Biochemist: The target is the UPF0235 protein BJI67_14490 from Acidihalobacter: MDDATPDSSPCRRRGNDLLLAVRVQPRASRAKLGEVTNGRLRIYLSAPPTDGQANAQLIELVAKAFGTAKTRVQLLRGGQSRDKDLLIGAPTRLPSSLSDTAE

The starting binder is an antibody Fv, numbered sequentially along each chain: VH: QVQLVESGGGVVQPGRSLRLSCAASGFTVSKYHMHWVRQTPDRGLEWVAIIFHSGDVTFYADSVKGRFTISRDNYKNTLYLQMNSLRAEDTAVYFCARALNPYSIWDYIAYWGQGTLVTVSS VL: DIQMTQSPSTLSASVGDRVTITCRASQSVYRFLAWYQQKPGKAPKLLIYKASKLHTGVPSRFSGSGSGTEFTLTISGLQPDDFVTYYCLQDYNGDTFGQGTKVEIK

In silico complex, binder last:
């Protein structure tokens, strides 16, 4: 029931969908999810930050991590920015970095 | 200054349709999440629908899903609510409203129009 | 859906009083909570967002606090224009208003 960081949550819900704030770090050695910092989930990407490549890797990583199809992950804002906002359609799980026991 | 002016309310029979309009001035509608919220004396304020600044994401209250459609015309700077299959419980004052900040998915309903009355009765 | 319960439903007070209105969420909404004031026949006006931040132009006698499931709006030194209705709104999961609290002159 309790949340240790109540005003720093990187996600908010709309029905079965999840809105997620991320900060990408490109040119990492491998793609992975990181920690929540300043209300954003850090996501490491190995793809270059050029048009489309990093965003495509981001969508694929998020779809896998949240258990949904790539076509159900939409980039709402931040196509050229490290700060990005995503809509995740009908996720079936939450990654451990976002999990509390209650949700 | 931010202004929102609703129109299109009126008296209609159950099962009929009505389209509400919300003319916006002082800001660009496509920069903000835009909302419809309705109010009755017995149920208070009820959120109805949102259209995201991107324009291709919408959500609806369960009570209106499949019957109402939120949309906008960026050229006219106008928000719409198409209300089909109206029921008596849809009788309310309908407000259009704008989110506090542009482009943010974490934002609050901040600026409201004065509302337009929709009455659904036989 | 998240349920929002305000208390009290009606509150009687005098000019100059300090009053507190409570809003309880059925599950945590973190700090995604706003407070609105509504005068009869008018649209709601945003007072407080993110649980405790004053919206531009709102007098400092209004304050908000809380996180998670319990939130309060405090009005320190009620003025004649404050005897109106107040609503909370959560926007963590969808948008849900409380049922309102009417502040009446004693």
């Amino acid at each position: 029931m309790d949340d240790a960081t109540p005003d720093s949550s990187p996600c908010r819900r709309r029905g079965n969908d999840l809105l997620l704030a991320v900060r990408v770090q490109p040119r990492a050695s491998r793609a992975k999810l990181g920690e929540v910092t300043n209300g954003r989930l850090r996501i490491y990407l190995s793809a270059p930050p050029t048009d489309g490549q990093a965003n495509a890797q981001l969508i694929e990583l998020v779809a896998k991590a949240f258990g949904t199809a790539k076509t159900r992950v939409q980039l709402l804002r931040g196509g050229q920015s490290r700060d990005k906002d995503l809509l995740i359609g009908a996720p079936t799980r939450l990654p451990s970095s976002l999990s509390d026991t209650a949700e | 200054q931010v202004q929102l002016v609703e129109s299109g309310g009126g008296v209609v029979q159950p099962g009929r349709s009505l389209r509400l309009s919300c003319a916006a001035s002082g800001f660009t509608v496509s920069k903000y999440h835009m909302h419809w919220v309705r109010q009755t004396p017995d149920r208070g304020l009820e959120w109805v629908a949102i259209i995201f600044h991107s324009g291709d994401v919408t959500f609806y209250a369960d009570s209106v899903k499949g019957r109402f459609t939120i949309s906008r015309d960026n050229y006219k700077n106008t928000l719409y609510l198409q209300m089909n299959s109206l029921r008596a419980e849809d009788t309310a004052v309908y407000f259009c409203a704008r989110a506090l900040n542009p482009y943010s998915i974490w934002d609050y309903i901040a600026y409201w129009g004065q509302g337009t009355l929709v009455t659904v009765s036989s | 859906d998240i349920q929002m319960t305000q208390s009290p439903s009606t509150l009687s007070a005098s000019v100059g009083d300090r009053v507190t209105i409570t809003c309880r969420a059925s599950q945590s909404v973190y700090r995604f909570l706003a407070w609105y004031q509504q005068k009869p026949g008018k649209a709601p006006k945003l007072l407080i967002y993110k649980a405790s931040k004053l919206h531009t132009g709102v007098p400092s006698r209004f304050s908000g606090s809380g996180s998670g499931t319990e939130f309060t709006l405090t009005i320190s030194g009620l003025q004649p224009d404050d005897f109106v209705t107040y609503y909370c709104l959560q926007d963590y999961n969808g948008d849900t208003f409380g049922q309102g609290t009417k502040v009446e002159i004693k």

Where do they meet?

Structural biologist: The heavy chain covers a hydrophobic patch on the target's strands, around L19, L76 and L87, while light CDR3 runs alongside target R12, R13 and R14. I prefix binder residues with heavy or light; all others are the target's. The structures and binding effects are computed estimates, still needing experimental confirmation.

Biochemist: Take heavy D56S with heavy F59I. The aspartate grazes Q74, and the phenylalanine lies against R14. Which way, if any, does binding move?

Structural biologist: Sharply downward, by prediction. No reliable pose emerges. Losing a ring against arginine could matter, but neither substitution is isolated.

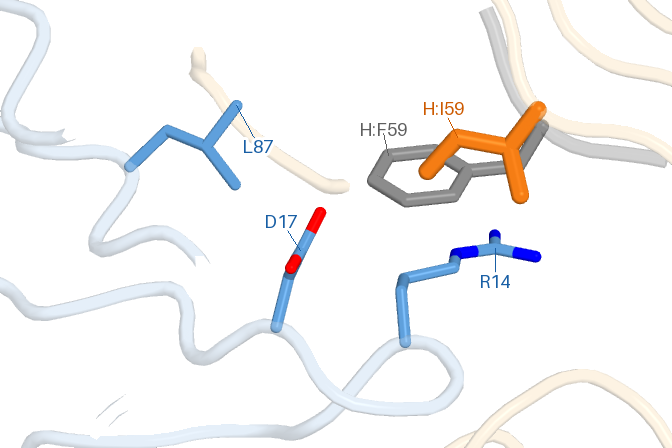
Heavy F59I is overlaid on the earlier pose near R14, D17 and L87, with the old side chain gray, the new orange and target residues blue. These views use one predicted model apiece and draw its polar contacts as dashes; the text goes by what most predictions agree on, which may be fewer bonds.

Biochemist: Now heavy F59I comes with light D91P. That aspartate has a salt bridge and a backbone hydrogen bond to R12. Better, worse or tie?

Structural biologist: Far worse, as predicted binding goes, with the pose uncertain. Proline removes the charge and constrains the backbone, which may compound the loss of the ring.

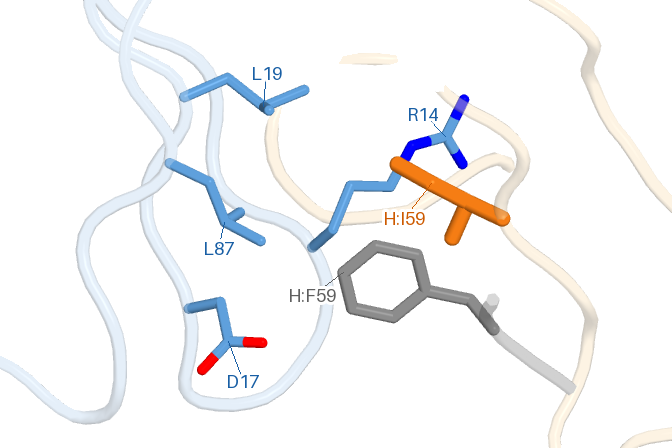
Heavy F59I appears with R14, D17, L19 and L87.

Biochemist: Light D91P now accompanies light R31I, whose arginine forms a salt bridge with D7. What happens to complex formation?

Structural biologist: It is predicted to be disfavoured. There is no dependable structure, but removing two charge pairs is a plausible cause.

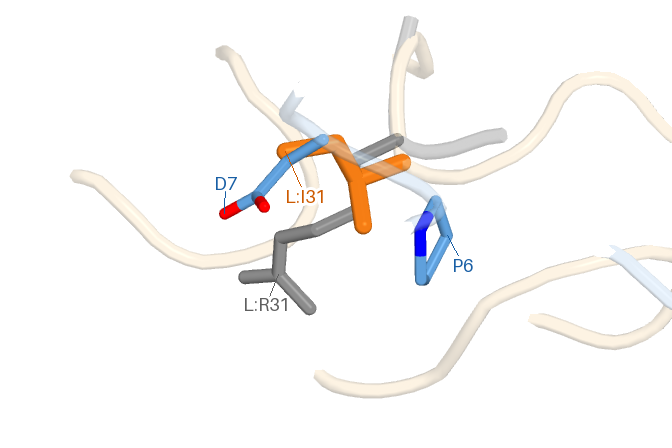
Light R31I is overlaid on the earlier pose beside P6 and D7.

Biochemist: Heavy H35R and heavy D56N replace residues that only brush R14 and Q74, respectively. Does this mutant bind more or less avidly?

Structural biologist: Less avidly, the prediction suggests. Its placement is unclear, though an added arginine might repel R14.

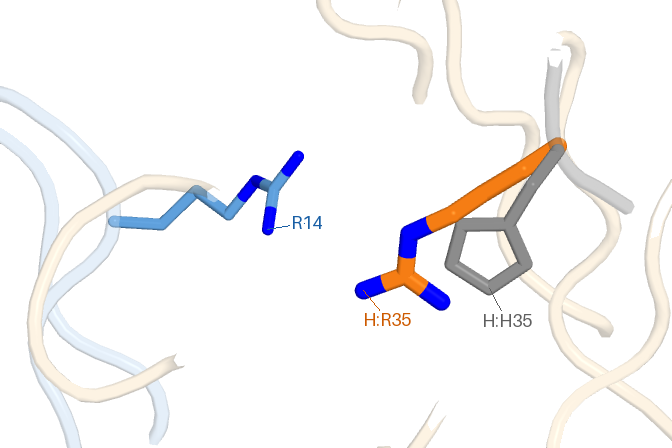
Heavy H35R is shown with R14.

Biochemist: Heavy I105K changes a residue that rests on L19 and D85 and hydrogen-bonds through its backbone to R12. Which way does binding go?

Structural biologist: Steeply downward in the prediction, with no trustworthy pose. This substitution stands alone, and I infer that partly burying a charge beside L19 costs more than nearby D85 can repay.

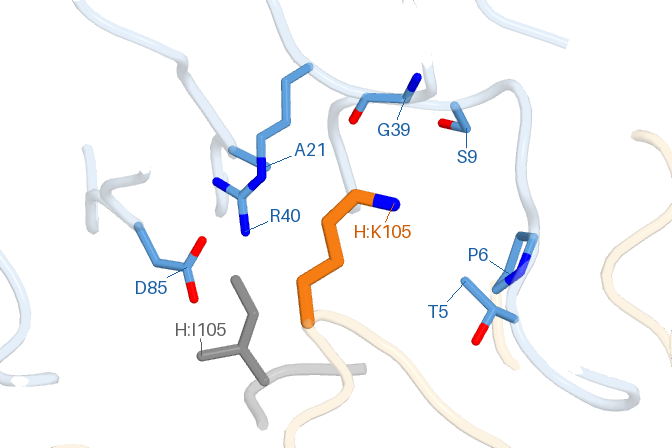
Heavy I105K appears with target residues including S9, A21 and D85.

Biochemist: How would you tag heavy F52N with heavy S54D? The phenylalanine covers L19 and L76, and the serine just reaches L76.

Structural biologist: Worse for predicted binding. The new contacts are uncertain, but polar side chains probably make poor partners for those leucines.

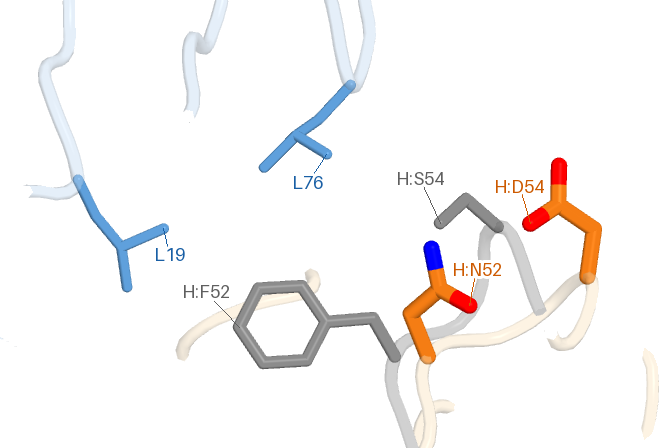
Heavy F52N and heavy S54D are overlaid on the earlier pose near L19 and L76.

Biochemist: Heavy F52M replaces the same ring, alongside heavy H53Q, whose histidine skims L76 and R77. What do you expect for complex formation?

Structural biologist: It is predicted to be about unaffected, so the start remains the running best. Methionine keeps L19 but gives up L76, while glutamine skims the same pair as histidine. A long hydrophobic side chain may be an adequate stand-in for the ring.

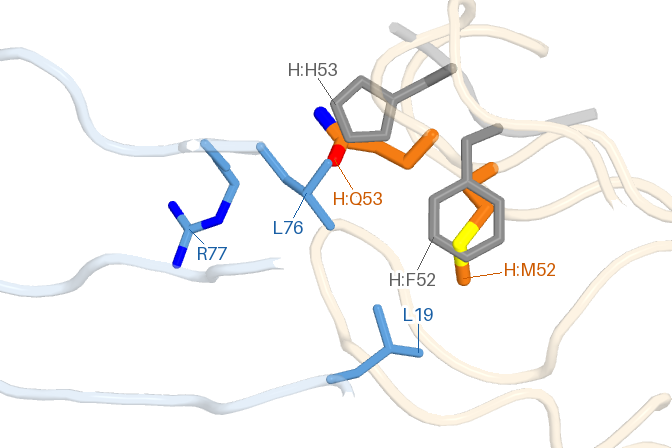
Heavy F52M and heavy H53Q appear with L19, L76 and R77.

Biochemist: Consider heavy W106F with light G94D. The tryptophan touches P10, C11, R12, L20 and A21; the glycine pairs backbone to backbone with R13. More avid or less?

Structural biologist: More avid, as modelled, and this becomes the running best. Phenylalanine keeps all those contacts except L20. Light D94 retains the R13 bond, adding a salt bridge to R14 and a hydrogen bond to the G15 backbone. Those additions could explain the gain, though either substitution may contribute.

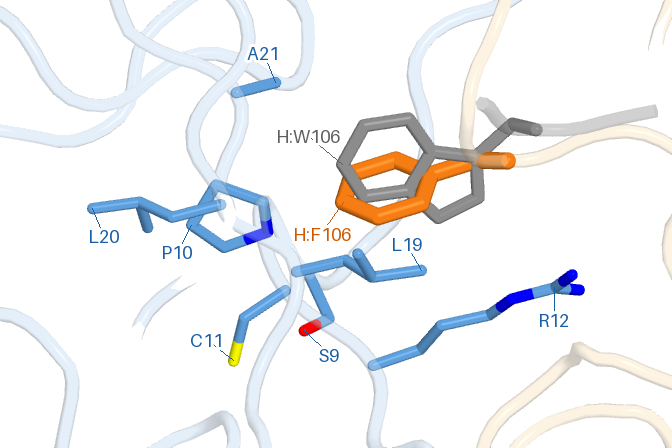
Heavy W106F is shown with target residues including P10, C11, R12, L20 and A21.

Biochemist: On that background, heavy F52E replaces the ring over the leucines, and light Y49L alters a framework residue with no steady target contact. Where does binding move?

Structural biologist: Far downward, the prediction says. No convincing pose results; I suspect the cost of placing a carboxylate against L19 and L76.

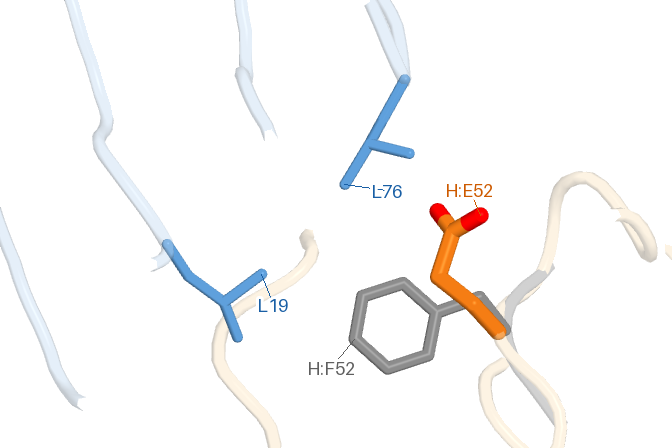
Heavy F52E is overlaid on the earlier pose beside L19 and L76.

Biochemist: Heavy F52V changes that ring again, and light D94K replaces the aspartate bonded to R13, R14 and G15. Better, worse or tie?

Structural biologist: Predicted to be worse. Valine scarcely reaches L76, and lysine merely leans on G15, without the aspartate's bonds. A shortened hydrophobe and a positive charge near R14 may both hurt.

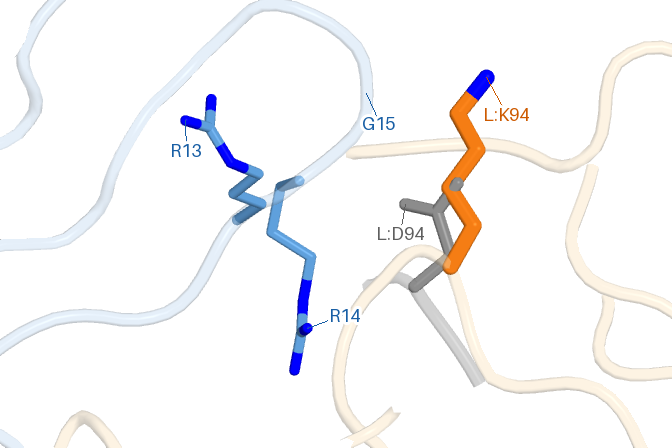
Light D94K appears with R13, R14 and G15.

Biochemist: Heavy F59I and heavy F106N replace one ring on R14 and another on P10, C11, R12 and A21. What is the forecast for complex formation?

Structural biologist: It is predicted to be strongly disfavoured, and the pose is unresolved. Both flat surfaces may matter beside the arginines. Heavy F59I has fared badly in each pairing, though never on its own, since it always comes with another substitution.

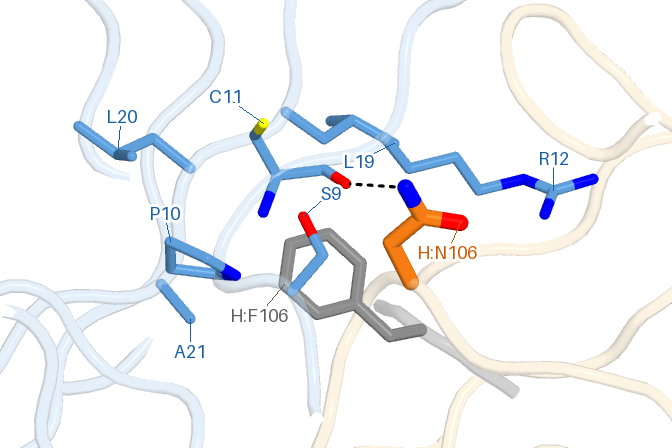
Heavy F106N is shown with target residues including P10, C11, R12 and A21.

Biochemist: What about heavy H53W alone? In the running best, the histidine sits against R77. More avid binding, or less?

Structural biologist: Much more avid, by prediction, making this the running best. Tryptophan spans both L76 and R77, and its broad ring probably covers the leucine and the arginine's flank better. Elsewhere, heavy Y108 gains a hydrogen bond to D7, while heavy Y103 stops packing against R77.

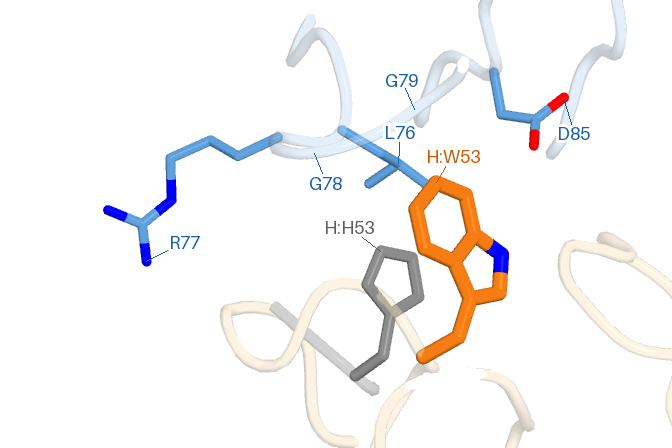
Heavy H53W appears with L76, R77, G78, G79 and D85.

Biochemist: Next come heavy L100F and heavy Y108W. The leucine touches D2, and the tyrosine makes that bond to D7. Which direction does binding take?

Structural biologist: Downward, as computed. Phenylalanine finds no lasting contact, and tryptophan only grazes R12. The larger side chains apparently sacrifice useful contacts, which a regained salt bridge from light D91 to R12 does not offset.

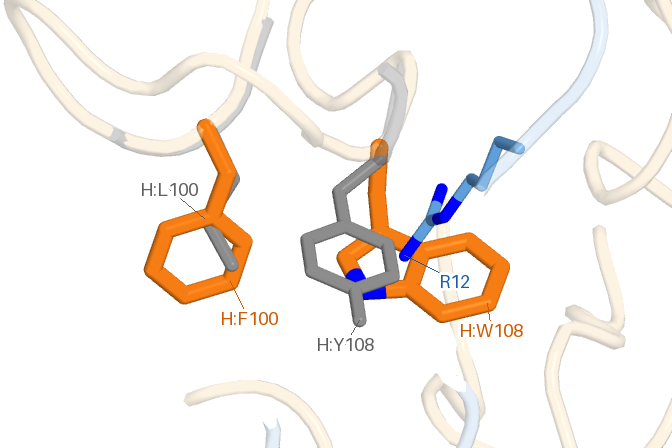
Heavy L100F and heavy Y108W appear near R12, with the old binder overlaid on the new pose.

Biochemist: Tag heavy W53F with light D94N. The tryptophan covers L76 and R77; the aspartate has backbone bonds to R12 and R13 and the salt bridge to R14.

Structural biologist: Worse, in the prediction. Phenylalanine still touches both partners. Asparagine keeps the R13 bond and rests on R14, but loses the salt bridge and the R12 bond. The missing charge, the smaller ring or both could be responsible.

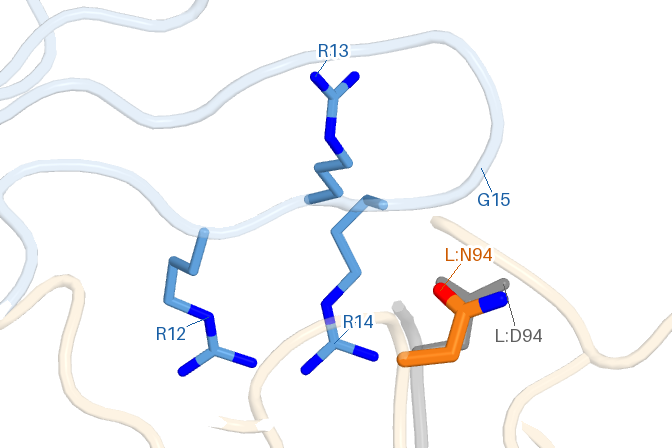
Light D94N is shown with R12, R13, R14 and G15.

Biochemist: Light D94W replaces that same aspartate, together with heavy R98Y, at a position without stable target contact. How does complex formation respond?

Structural biologist: It is predicted to be heavily disfavoured. The pose shifts, and tryptophan lies against R14 and G15 with none of the aspartate's polar bonds. Their loss is a likely cost, although heavy Y98, still without steady contact, might disturb its own loop.

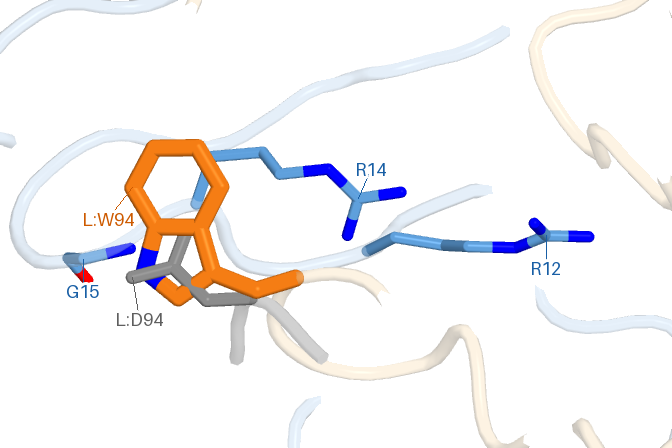
Light D94W appears with R12, R14 and G15.

Biochemist: Take heavy F59Y with light D95F. The phenylalanine currently touches R14 and L87, and the aspartate forms a salt bridge with R14. More avid or less?

Structural biologist: More avid, the prediction indicates, so both join the running best. In a shifted pose, heavy Y59 contacts R14, G15 and D17 and hydrogen-bonds to D17, while light F95 lies against R14. The new hydroxyl and aromatic packing may outweigh the lost salt bridge, but I cannot divide the credit.

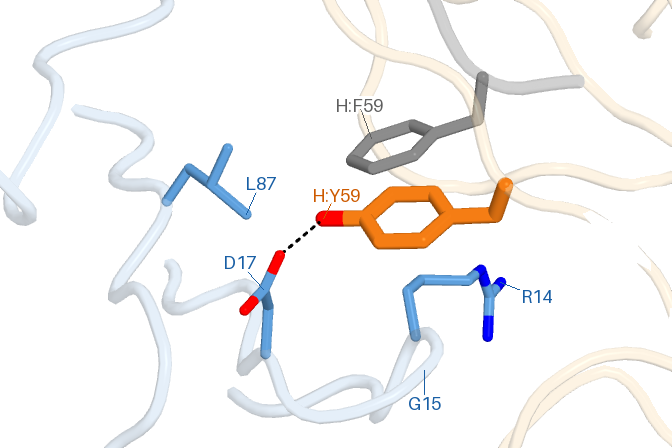
Heavy F59Y is shown with R14, G15, D17 and L87.

Biochemist: Heavy F106Y adds a hydroxyl to a ring that now touches only R12. Does binding move?

Structural biologist: Predicted binding stays roughly put, and the running best keeps phenylalanine. Tyrosine retains R12 and reaches D7, while heavy S104 gains a hydrogen bond to D2. These extra contacts bring no evident benefit.

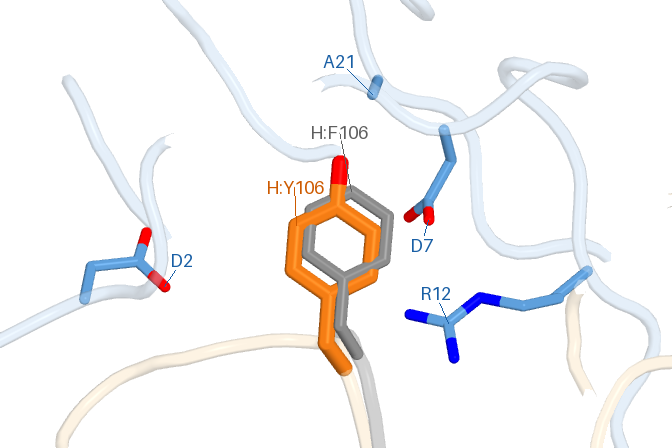
Heavy F106Y appears with D2, D7, R12 and A21.

Biochemist: Which design comes out best overall?

Structural biologist: The one carrying heavy H53W, heavy F59Y, heavy W106F, light G94D and light D95F. It has a confidently modelled interface and is predicted to bind far better than the start: VH: QVQLVESGGGVVQPGRSLRLSCAASGFTVSKYHMHWVRQTPDRGLEWVAIIFWSGDVTYYADSVKGRFTISRDNYKNTLYLQMNSLRAEDTAVYFCARALNPYSIFDYIAYWGQGTLVTVSS VL: DIQMTQSPSTLSASVGDRVTITCRASQSVYRFLAWYQQKPGKAPKLLIYKASKLHTGVPSRFSGSGSGTEFTLTISGLQPDDFVTYYCLQDYNDFTFGQGTKVEIK

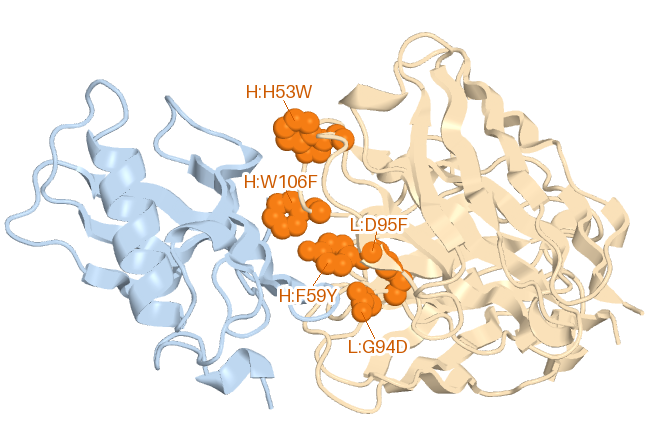
The whole final complex shows the target in pale blue and the binder in pale orange, with side chains that differ from the start as orange spheres.

Biochemist: So what does this target want from a binder?

Structural biologist: The predictions favour hydrophobic cover for its leucines: phenylalanine or perhaps methionine at heavy 52, tryptophan at heavy 53 and isoleucine at heavy 105, with heavy V57 resting on L87. The tryptophan and isoleucine have the clearest support, from single substitutions.

Around R12 to R14, they favour aromatic rings combined with well-placed acids: tyrosine at heavy 59, phenylalanine or tyrosine at heavy 106, phenylalanine at light 95 and aspartate at light 94. In the final model, light D91, light Y92 and light D94 hold this strand through backbone hydrogen bonds, and heavy D107 supplies the salt bridge to R14.

They argue against charged, polar or undersized replacements at heavy 52, lysine at heavy 105, added positive charge near R14, proline at light 91, and removing the rings at heavy 59 or heavy 106. Most of those warnings come from paired substitutions, so the blame on any one position remains an inference.